Biochemist: The target is a peptidase M15A C-terminal domain-containing protein: MLLRDTANFKIVKFACQHCGALKLDLALLMLAQALREHFGEPLKVESGYRCPVHNKAVGGAENSRHLHGDAVDLHLLNKDRGNFQKLQKLYDTALALNPNGGVGLYDWGVHVDTRGEKARWDYRSDKYKEVMGKMDV

The starting minibinder is: QRPFANVSAAPLDFDPDKAEILDLERLPGRNGDRLAAVVRERATGKITLVVMAADSEEGRRLLRKV

Folding the sequences together gives this model.
């Protein structure tokens, strides 16, 4: 295959869950691998490239970077959900590795993208914000 | 396990005429062939991987370039 999986991620996991097509920025793939290595624990690719049908079905924004193949949602494993220290570590690692792209913080993990400009958001539930505090900028 | 076994479309906004094709592979599939390509997008310089149905408009255009 002319395409190579990284040590921790199979490229096929970034394909659209609806139509199976893929667009994947190489810089995004490298970012995901670096994030996994620095975080030091397994992460699940929940969503990479989304076709318009799938993006609408999951409630994605019309200008979502997932439509362009340069974004990925990385979830903590089920056993790690609710571990505030691991979520904080994952977020801090994403901020450090992606200063010039998008980083979104959620209860389940992080969204990262290689859009080429800094973007930050915090969509954690109130429960998480009360325990962990507000996102640093 | 056979990756990309069920590809039915091409990615959004992929234009073969606005990309340099760095590598291309045609893969057999149950519902027709798939194309996997590494491209450099001319406008951004980004290197991207695309996988699509060979039977898509974008796939047919890509095949005509090679």
């Amino acid at each position: 295959m002319l395409l190579r999986d990284t040590a921790n991620f199979k490229i096929v996991k970034f394909a659209c869950q609806h139509c199976g097509a893929l667009k994947l920025d190489l810089a995004l793939l490298m970012l995901a691998q670096a994030l996994r290595e620095h975080f030091g624990e397994p992460l699940k690719v929940e969503s990479g490239y989304r076709c318009p049908v799938h993006n609408k079905a999951v409630g994605g924004a019309e200008n979502s970077r997932h439509l362009h193949g340069d974004a990925v949602d990385l979830h903590l494993l089920n056993k790690d959900r609710g571990n505030f220290q691991k979520l904080q570590k994952l977020y801090d690692t994403a901020l450090a590795l992606n200063p010039n792209g998008g980083v979104g913080l959620y209860d389940w993990g992080v969204h990262v993208d290689t859009r080429g400009e800094k973007a930050r958001w915090d969509y954690r539930s109130d429960k998480y914000k009360e325990v962990m505090g507000k996102m640093d900028v | 396990q056979r990756p990309f076994a069920n590809v039915s479309a091409a990615p959004l906004d992929f234009d073969p005429d606005k990309a340099e094709i760095l590598d291309l592979e045609r893969l057999p599939g149950r519902n027709g062939d798939r194309l996997a390509a590494v491209v450099r997008e001319r406008a951004t310089g980004k290197i991207t991987l695309v996988v699509m149905a060979a039977d898509s408009e974008e796939g047919r255009r890509l095949l005509r370039k090679v």

Structural biologist: The structures and the changes in binding are all computational predictions, not measurements.

Biochemist: What does the binder edit D23E do?

Structural biologist: It is predicted to be harmless, with no gain, so the starting design remains the current lead. In the binder's first strand, aspartate rests against target L2, while the longer glutamate meets target M1 instead, apparently an even exchange.

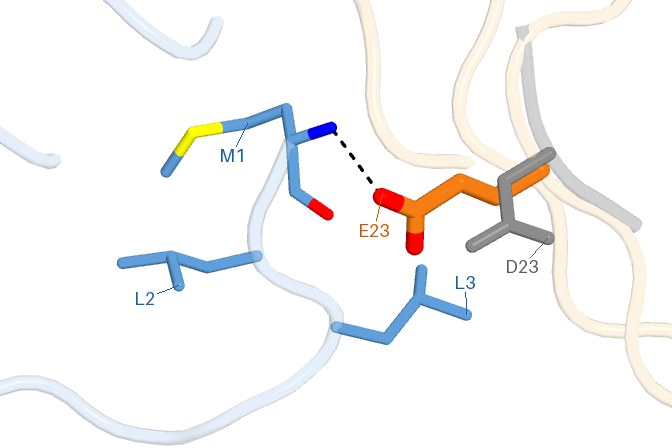
D23E near target M1, L2 and L3, with the old side chain gray, the new one orange and target residues blue. These views use one predicted model apiece and draw its polar contacts as dashes; the text counts only contacts that most of the models share.

Biochemist: And T48M, in the third strand?

Structural biologist: It ranks about level and isn't kept. Threonine touches target L24 and D25, and methionine also reaches target K23, without evident benefit.

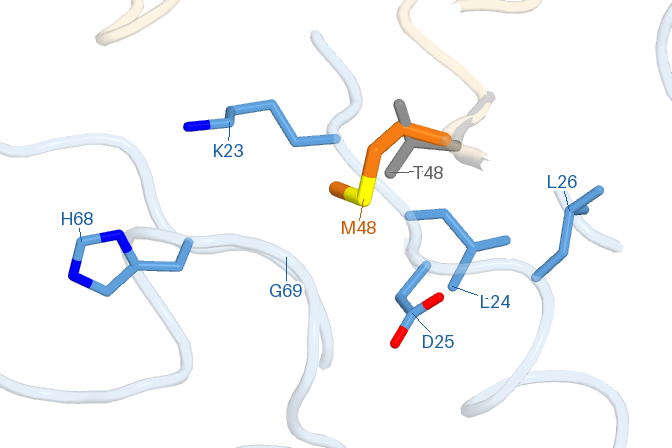
T48M beside target K23, L24 and D25.

Biochemist: What about D23E together with L27P?

Structural biologist: Predicted binding is essentially unchanged, and the current lead stays. Binder residue 23 again trades target L2 for M1. Position 27, in the same strand, makes no lasting target contact as either leucine or proline.

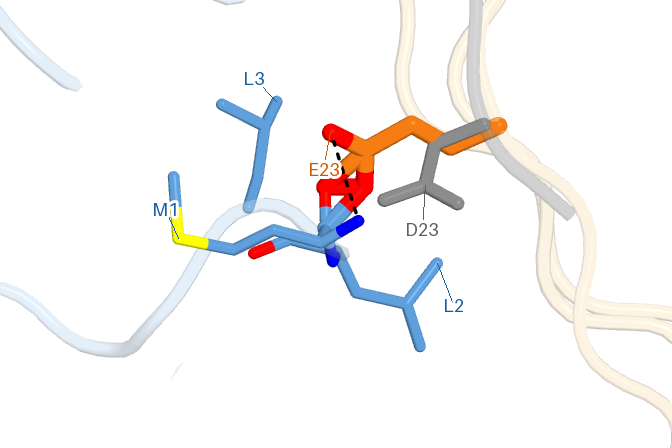
D23E with target M1, L2 and L3.

Biochemist: How does the candidate with R30E and A36L fare?

Structural biologist: It matches the current lead in silico, so neither edit is retained. The charge reversal at binder loop position 30 involves no persistent target contact. Position 36, in the second strand, only grazes target L2, even as the larger leucine.

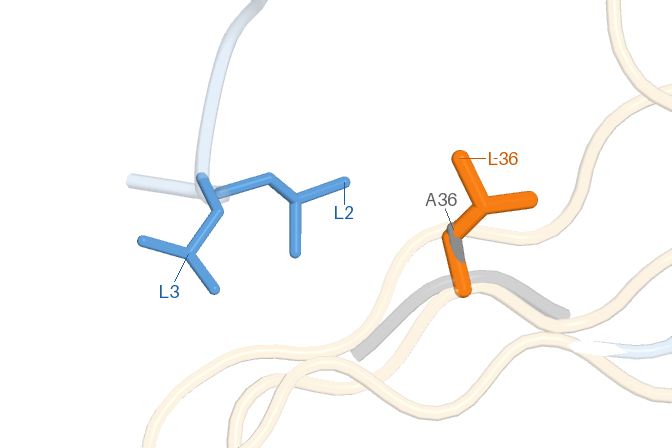
A36L near target L2 and L3.

Biochemist: What happens with V51K?

Structural biologist: That candidate is expected to be a far weaker binder and is dropped. This third-strand residue keeps its backbone hydrogen bond and packing with target L22, but the binder shifts, and its P3 and F4 lose their hold on the target helix at I11 and V12. A charged lysine is probably costly in the nonpolar surroundings that suit valine.

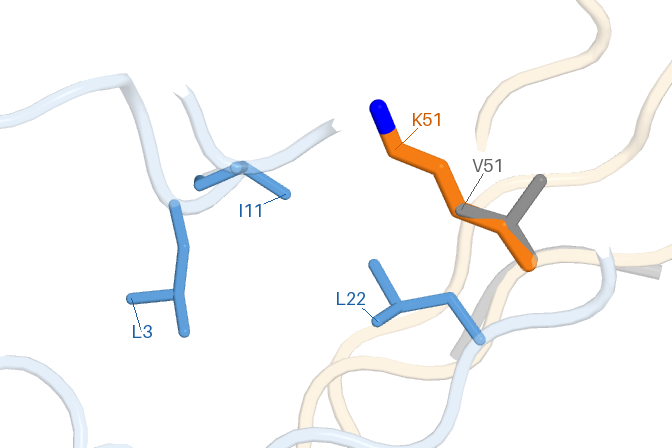
V51K among target L3, I11 and L22.

Biochemist: And V7I with T48V?

Structural biologist: The pair is predicted to be harmless but no help, and is left behind. In the binder's loop, isoleucine covers target G20 and A21 just as valine does. At position 48, replacing threonine's hydroxyl with a methyl keeps the contact with target L24 and loses that with D25, which therefore seems dispensable.

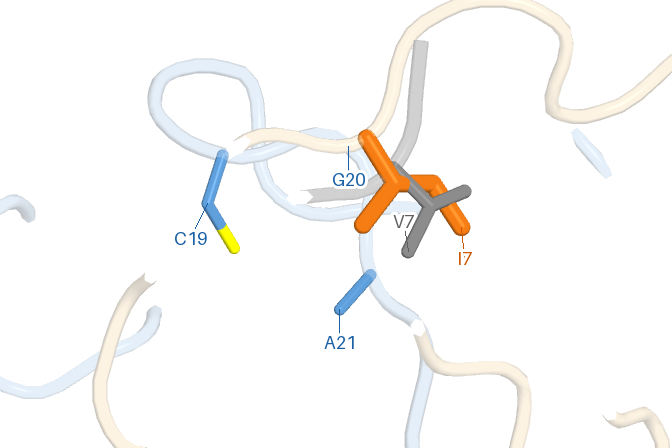
V7I alongside target C19, G20 and A21.

Biochemist: Back at position 51, what does V51I do?

Structural biologist: It ranks about the same, so valine stays. Isoleucine preserves the backbone bond and packing with target L22 and adds a contact with target L3. Set beside lysine, it suggests that being nonpolar matters more here than a little extra size.

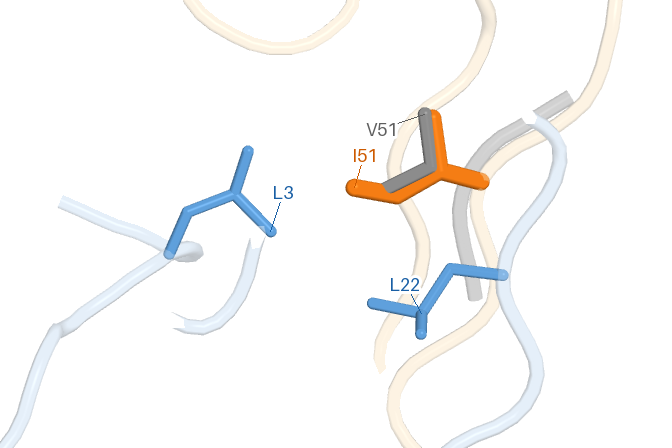
V51I next to target L3 and L22.

Biochemist: How about L12M plus E41A?

Structural biologist: Together they are neutral in silico and aren't adopted. In the binder's loop, methionine keeps leucine's contacts with target P52 and L67 and its backbone bond to Y49, stops packing against that tyrosine, and adds a backbone bond to target K23. Alanine removes the second strand's salt bridge to K23, and binder K46 loses its bridge to target D25 and its bond to T114. Gains may offset losses, but the pair can't separate them.

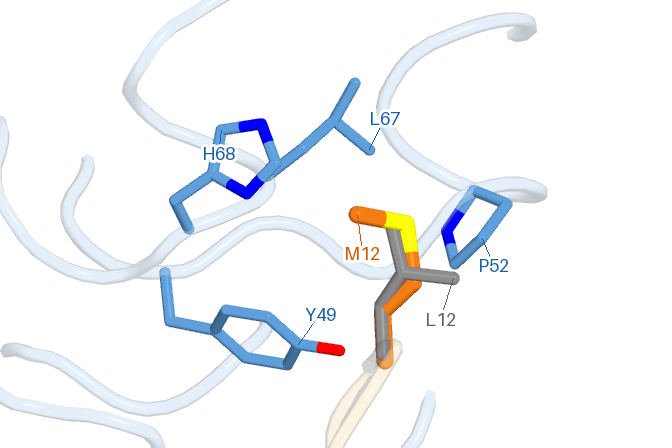
L12M with target Y49, P52, L67 and H68.

Biochemist: What comes of combining D23E and A36E?

Structural biologist: This candidate ranks higher and becomes the current lead, carrying both edits forward. Binder E23 stays against target L2, while E36 lies against target L3, where alanine only brushed L2. Glutamate's methylene groups can pack on a leucine while leaving the charge exposed to water. Since D23E alone changes little, A36E seems to make the difference, by itself or in partnership.

The binder's loop also rearranges: A9 and P11 lose contacts, and D13 gains a backbone bond to target K23. Similar changes appear in neutral candidates, so they are unlikely to explain the gain.

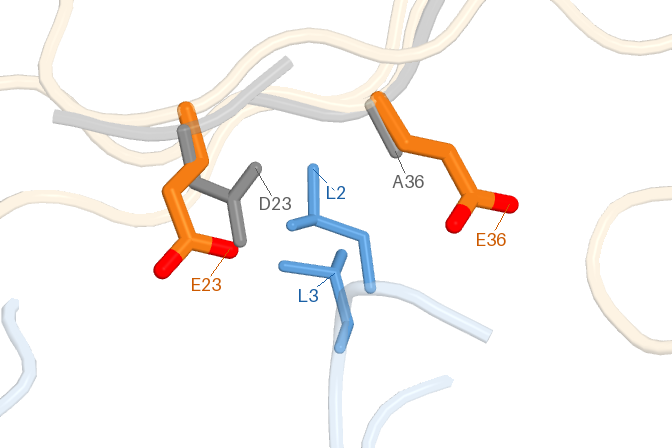
A36E and D23E beside target L2 and L3.

Biochemist: On that background, what does L12F do?

Structural biologist: It is expected to bind about equally well, so leucine remains. In the current lead, binder L12 packs only against target Y49. The aromatic ring spreads onto target A21, L22 and K23 as well, while binder K46 loses its salt bridge to target D25. Touching more residues needn't improve a design.

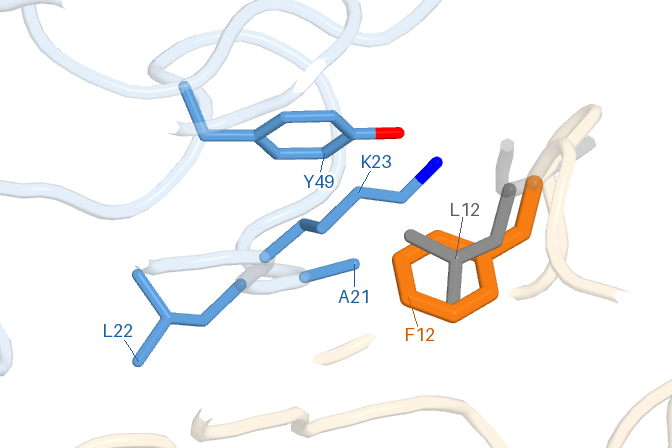
L12F among target A21, L22, K23 and Y49.

Biochemist: And F4L, near the binder's N-terminus?

Structural biologist: The edit is predicted to diminish binding and is rejected. From its loop, phenylalanine spans a hydrophobic patch formed by target I11, V12, A15 and L22. Leucine reaches only V12, so this patch appears to need the ring's breadth as well as its nonpolar character.

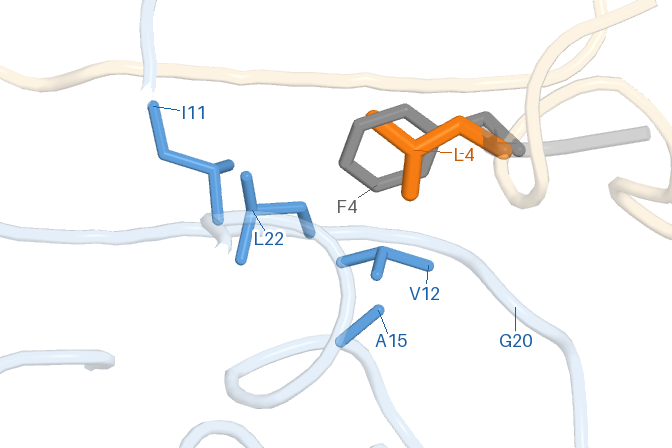
F4L with target I11, V12, A15 and L22.

Biochemist: What if F4L comes with A37F?

Structural biologist: That ranks far lower than the current lead, and both edits are discarded. Binder L4 again reaches only target V12. In the second strand, A37 lightly touches target L2 and L3, whereas phenylalanine finds no stable contact. Binder E25 also loses its hydrogen bond to the target L2 backbone, and binder V50 leaves target K23. The drop exceeds that of F4L alone, suggesting an added cost from bulk at 37.

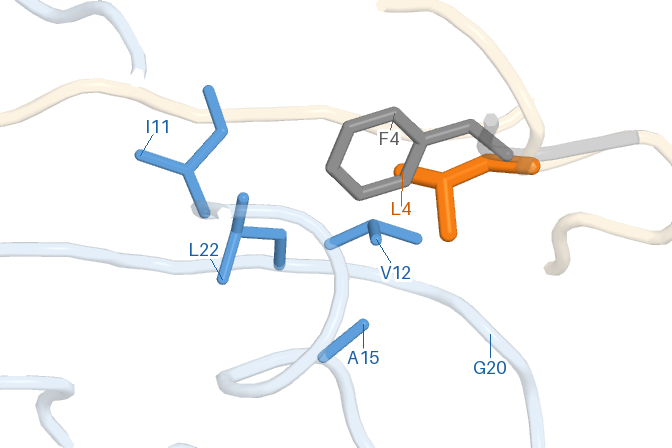
F4L near target I11, V12, A15, G20 and L22.

Biochemist: How does A37W do by itself?

Structural biologist: It underperforms badly in silico, so alanine stays. Tryptophan gives up alanine's light touch on target L2 and L3 and forms nothing lasting in return. The bond from binder E25 to target L2 disappears again, as do binder V7's contact with target A21 and binder K46's bridge to target D25. A large ring here probably disturbs how the binder's sheet sits against the target.

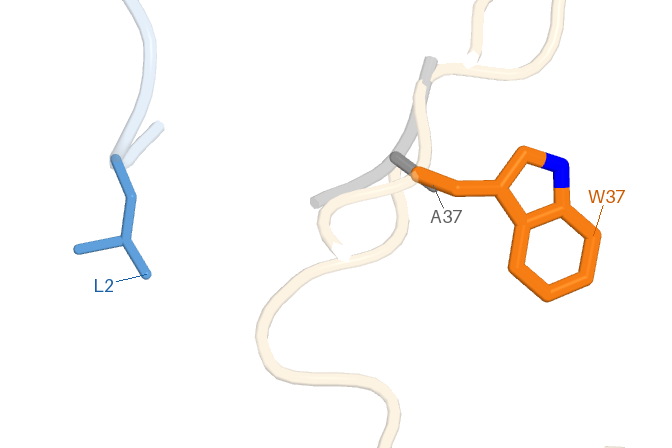
A37W near target L2.

Biochemist: What about D13N?

Structural biologist: It is predicted to boost binding, and this candidate becomes the current lead. In the binder's loop, aspartate has a backbone bond to target K23 and a hydrogen bond to target H68. Asparagine loses the H68 bond but keeps the one to K23. It adds a backbone bond to target Y49, nestles against target Y49, P52 and L67, and hydrogen-bonds to the L67 backbone.

The neutral amide can donate a hydrogen bond, unlike a carboxylate, and is easier to bury beside nonpolar groups. That plausibly explains the gain, which comes despite binder F4 losing touch with target A15.

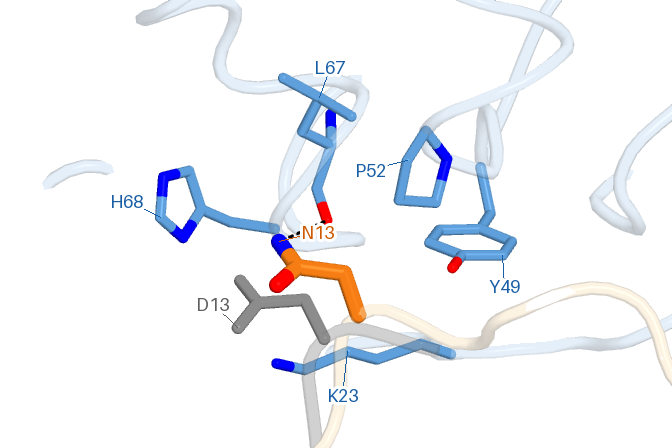
D13N with target K23, Y49, P52, L67 and H68.

Biochemist: And E41Y?

Structural biologist: The edit is predicted to be harmful and isn't kept. Binder E41 forms a salt bridge with target K23, which the uncharged tyrosine only skims. Binder N13 also stops packing against target Y49, and binder E25 lets go of target L2. The missing bridge may contribute, but the earlier candidate containing E41A was neutral, so these wider changes may matter too.

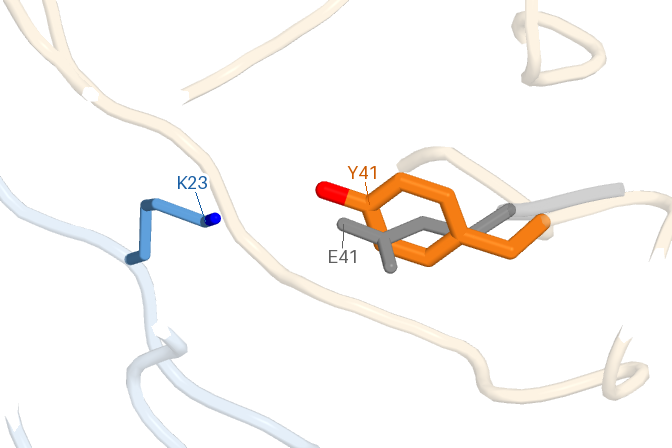
E41Y beside target K23.

Biochemist: What do E41K and L49V do together?

Structural biologist: They are expected to make a weaker binder, leaving the current lead in place. Lysine loses the bridge to target K23, a like charge, and hardly reaches target H68. In the binder's third strand, valine retains the backbone bond to target L24 but loses leucine's packing against target L3 and L24. Binder N13 and E25 also loosen as with E41Y. Either edit could be responsible.

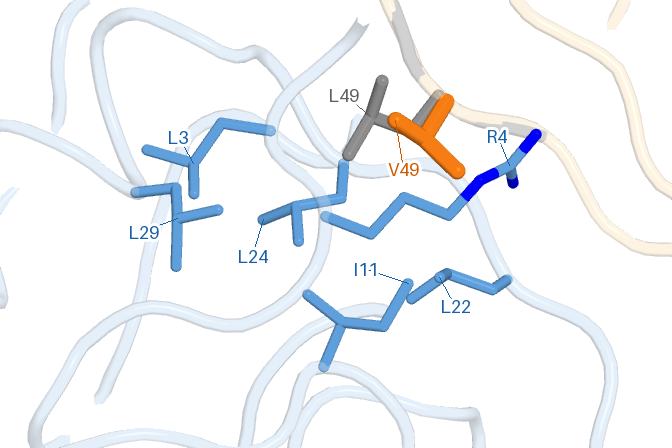
L49V among target L3, I11, L22 and L24.

Biochemist: How about N13G with E36L?

Structural biologist: This candidate ranks much lower and is set aside. Glycine loses asparagine's network with target Y49, P52 and L67 and scarcely meets K23, while leucine at 36 loses glutamate's contact with target L3. The binder shifts, pulling its P3 and F4 off the target helix. Glycine may make the loop too flexible, though the edits' shares can't be separated.

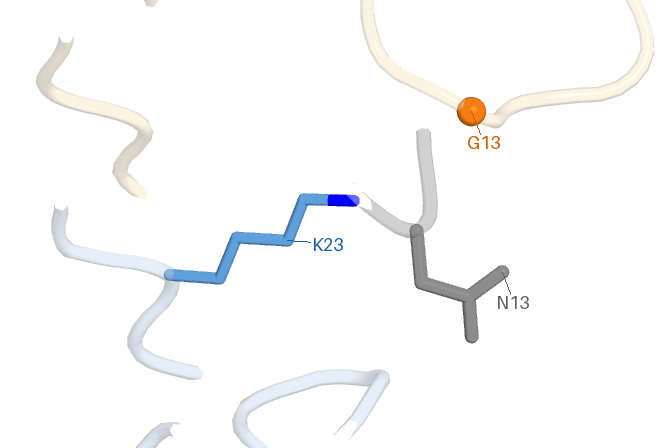
N13G near target K23, with the old binder laid onto the new pose.

Biochemist: And E41K with V50L?

Structural biologist: The pair underperforms in silico and isn't carried forward. Binder position 50, in the third strand, rests against target K23 as either valine or leucine. Lysine at 41 loses the salt bridge, and binder N13 loses its backbone bond to target Y49 and its packing against Y49 and P52. Both candidates with E41K rank lower, which casts suspicion on the charge reversal, although neither isolates it.

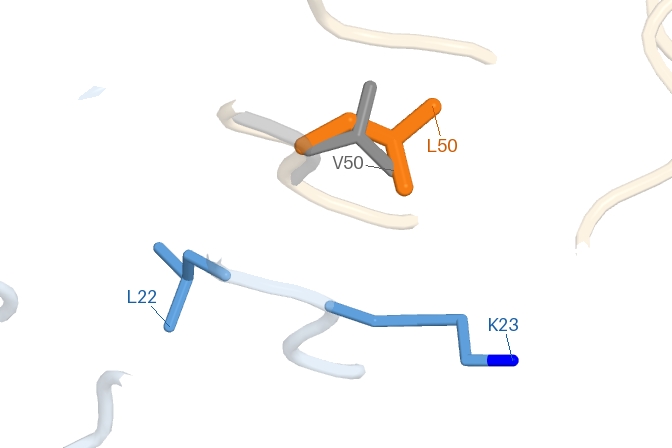
V50L next to target L22 and K23.

Biochemist: Which design is best overall?

Structural biologist: The one carrying D13N, D23E and A36E. It ranks far higher than the start, and its interface is predicted with confidence: QRPFANVSAAPLNFDPDKAEILELERLPGRNGDRLEAVVRERATGKITLVVMAADSEEGRRLLRKV

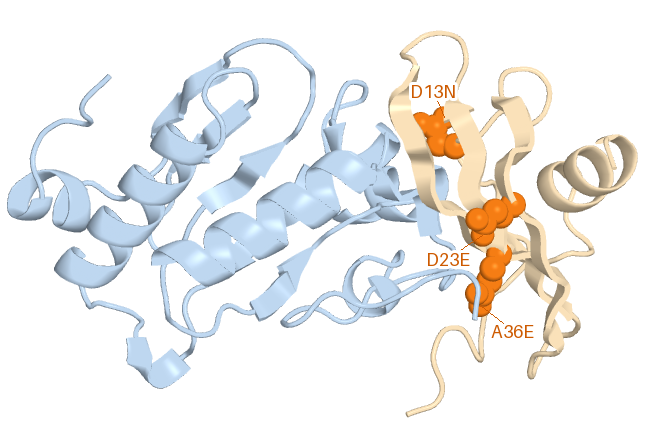
The final complex, with the target pale blue, the binder pale orange and the side chains changed by D13N, D23E and A36E as orange spheres.

Biochemist: So what does this target want from a binder?

Structural biologist: The predictions favor a strand whose backbone, at binder I47, L49 and V51, pairs with target L26, L24 and L22, supported by nonpolar side chains. Valine or isoleucine serves at 51. They also favor phenylalanine at binder position 4 against target I11, V12 and L22, and asparagine at 13 against target Y49, P52 and L67.

Around that core, the preferred design sets glutamates at 23, 25 and 36 against target L2 and L3, a glutamate at 41 opposite target K23, and a lysine at 46 opposite target D25 and D70, though 25 and 46 are never varied. Binder positions 7, 12 and 48 appear tolerant of the nonpolar replacements tried.

The predictions argue against lysine at 51, shrinking F4 to leucine, a bulky ring in place of A37, and tyrosine or probably lysine at 41. With less certainty, because these edits come in pairs, they also discourage glycine at 13 and shortening L49.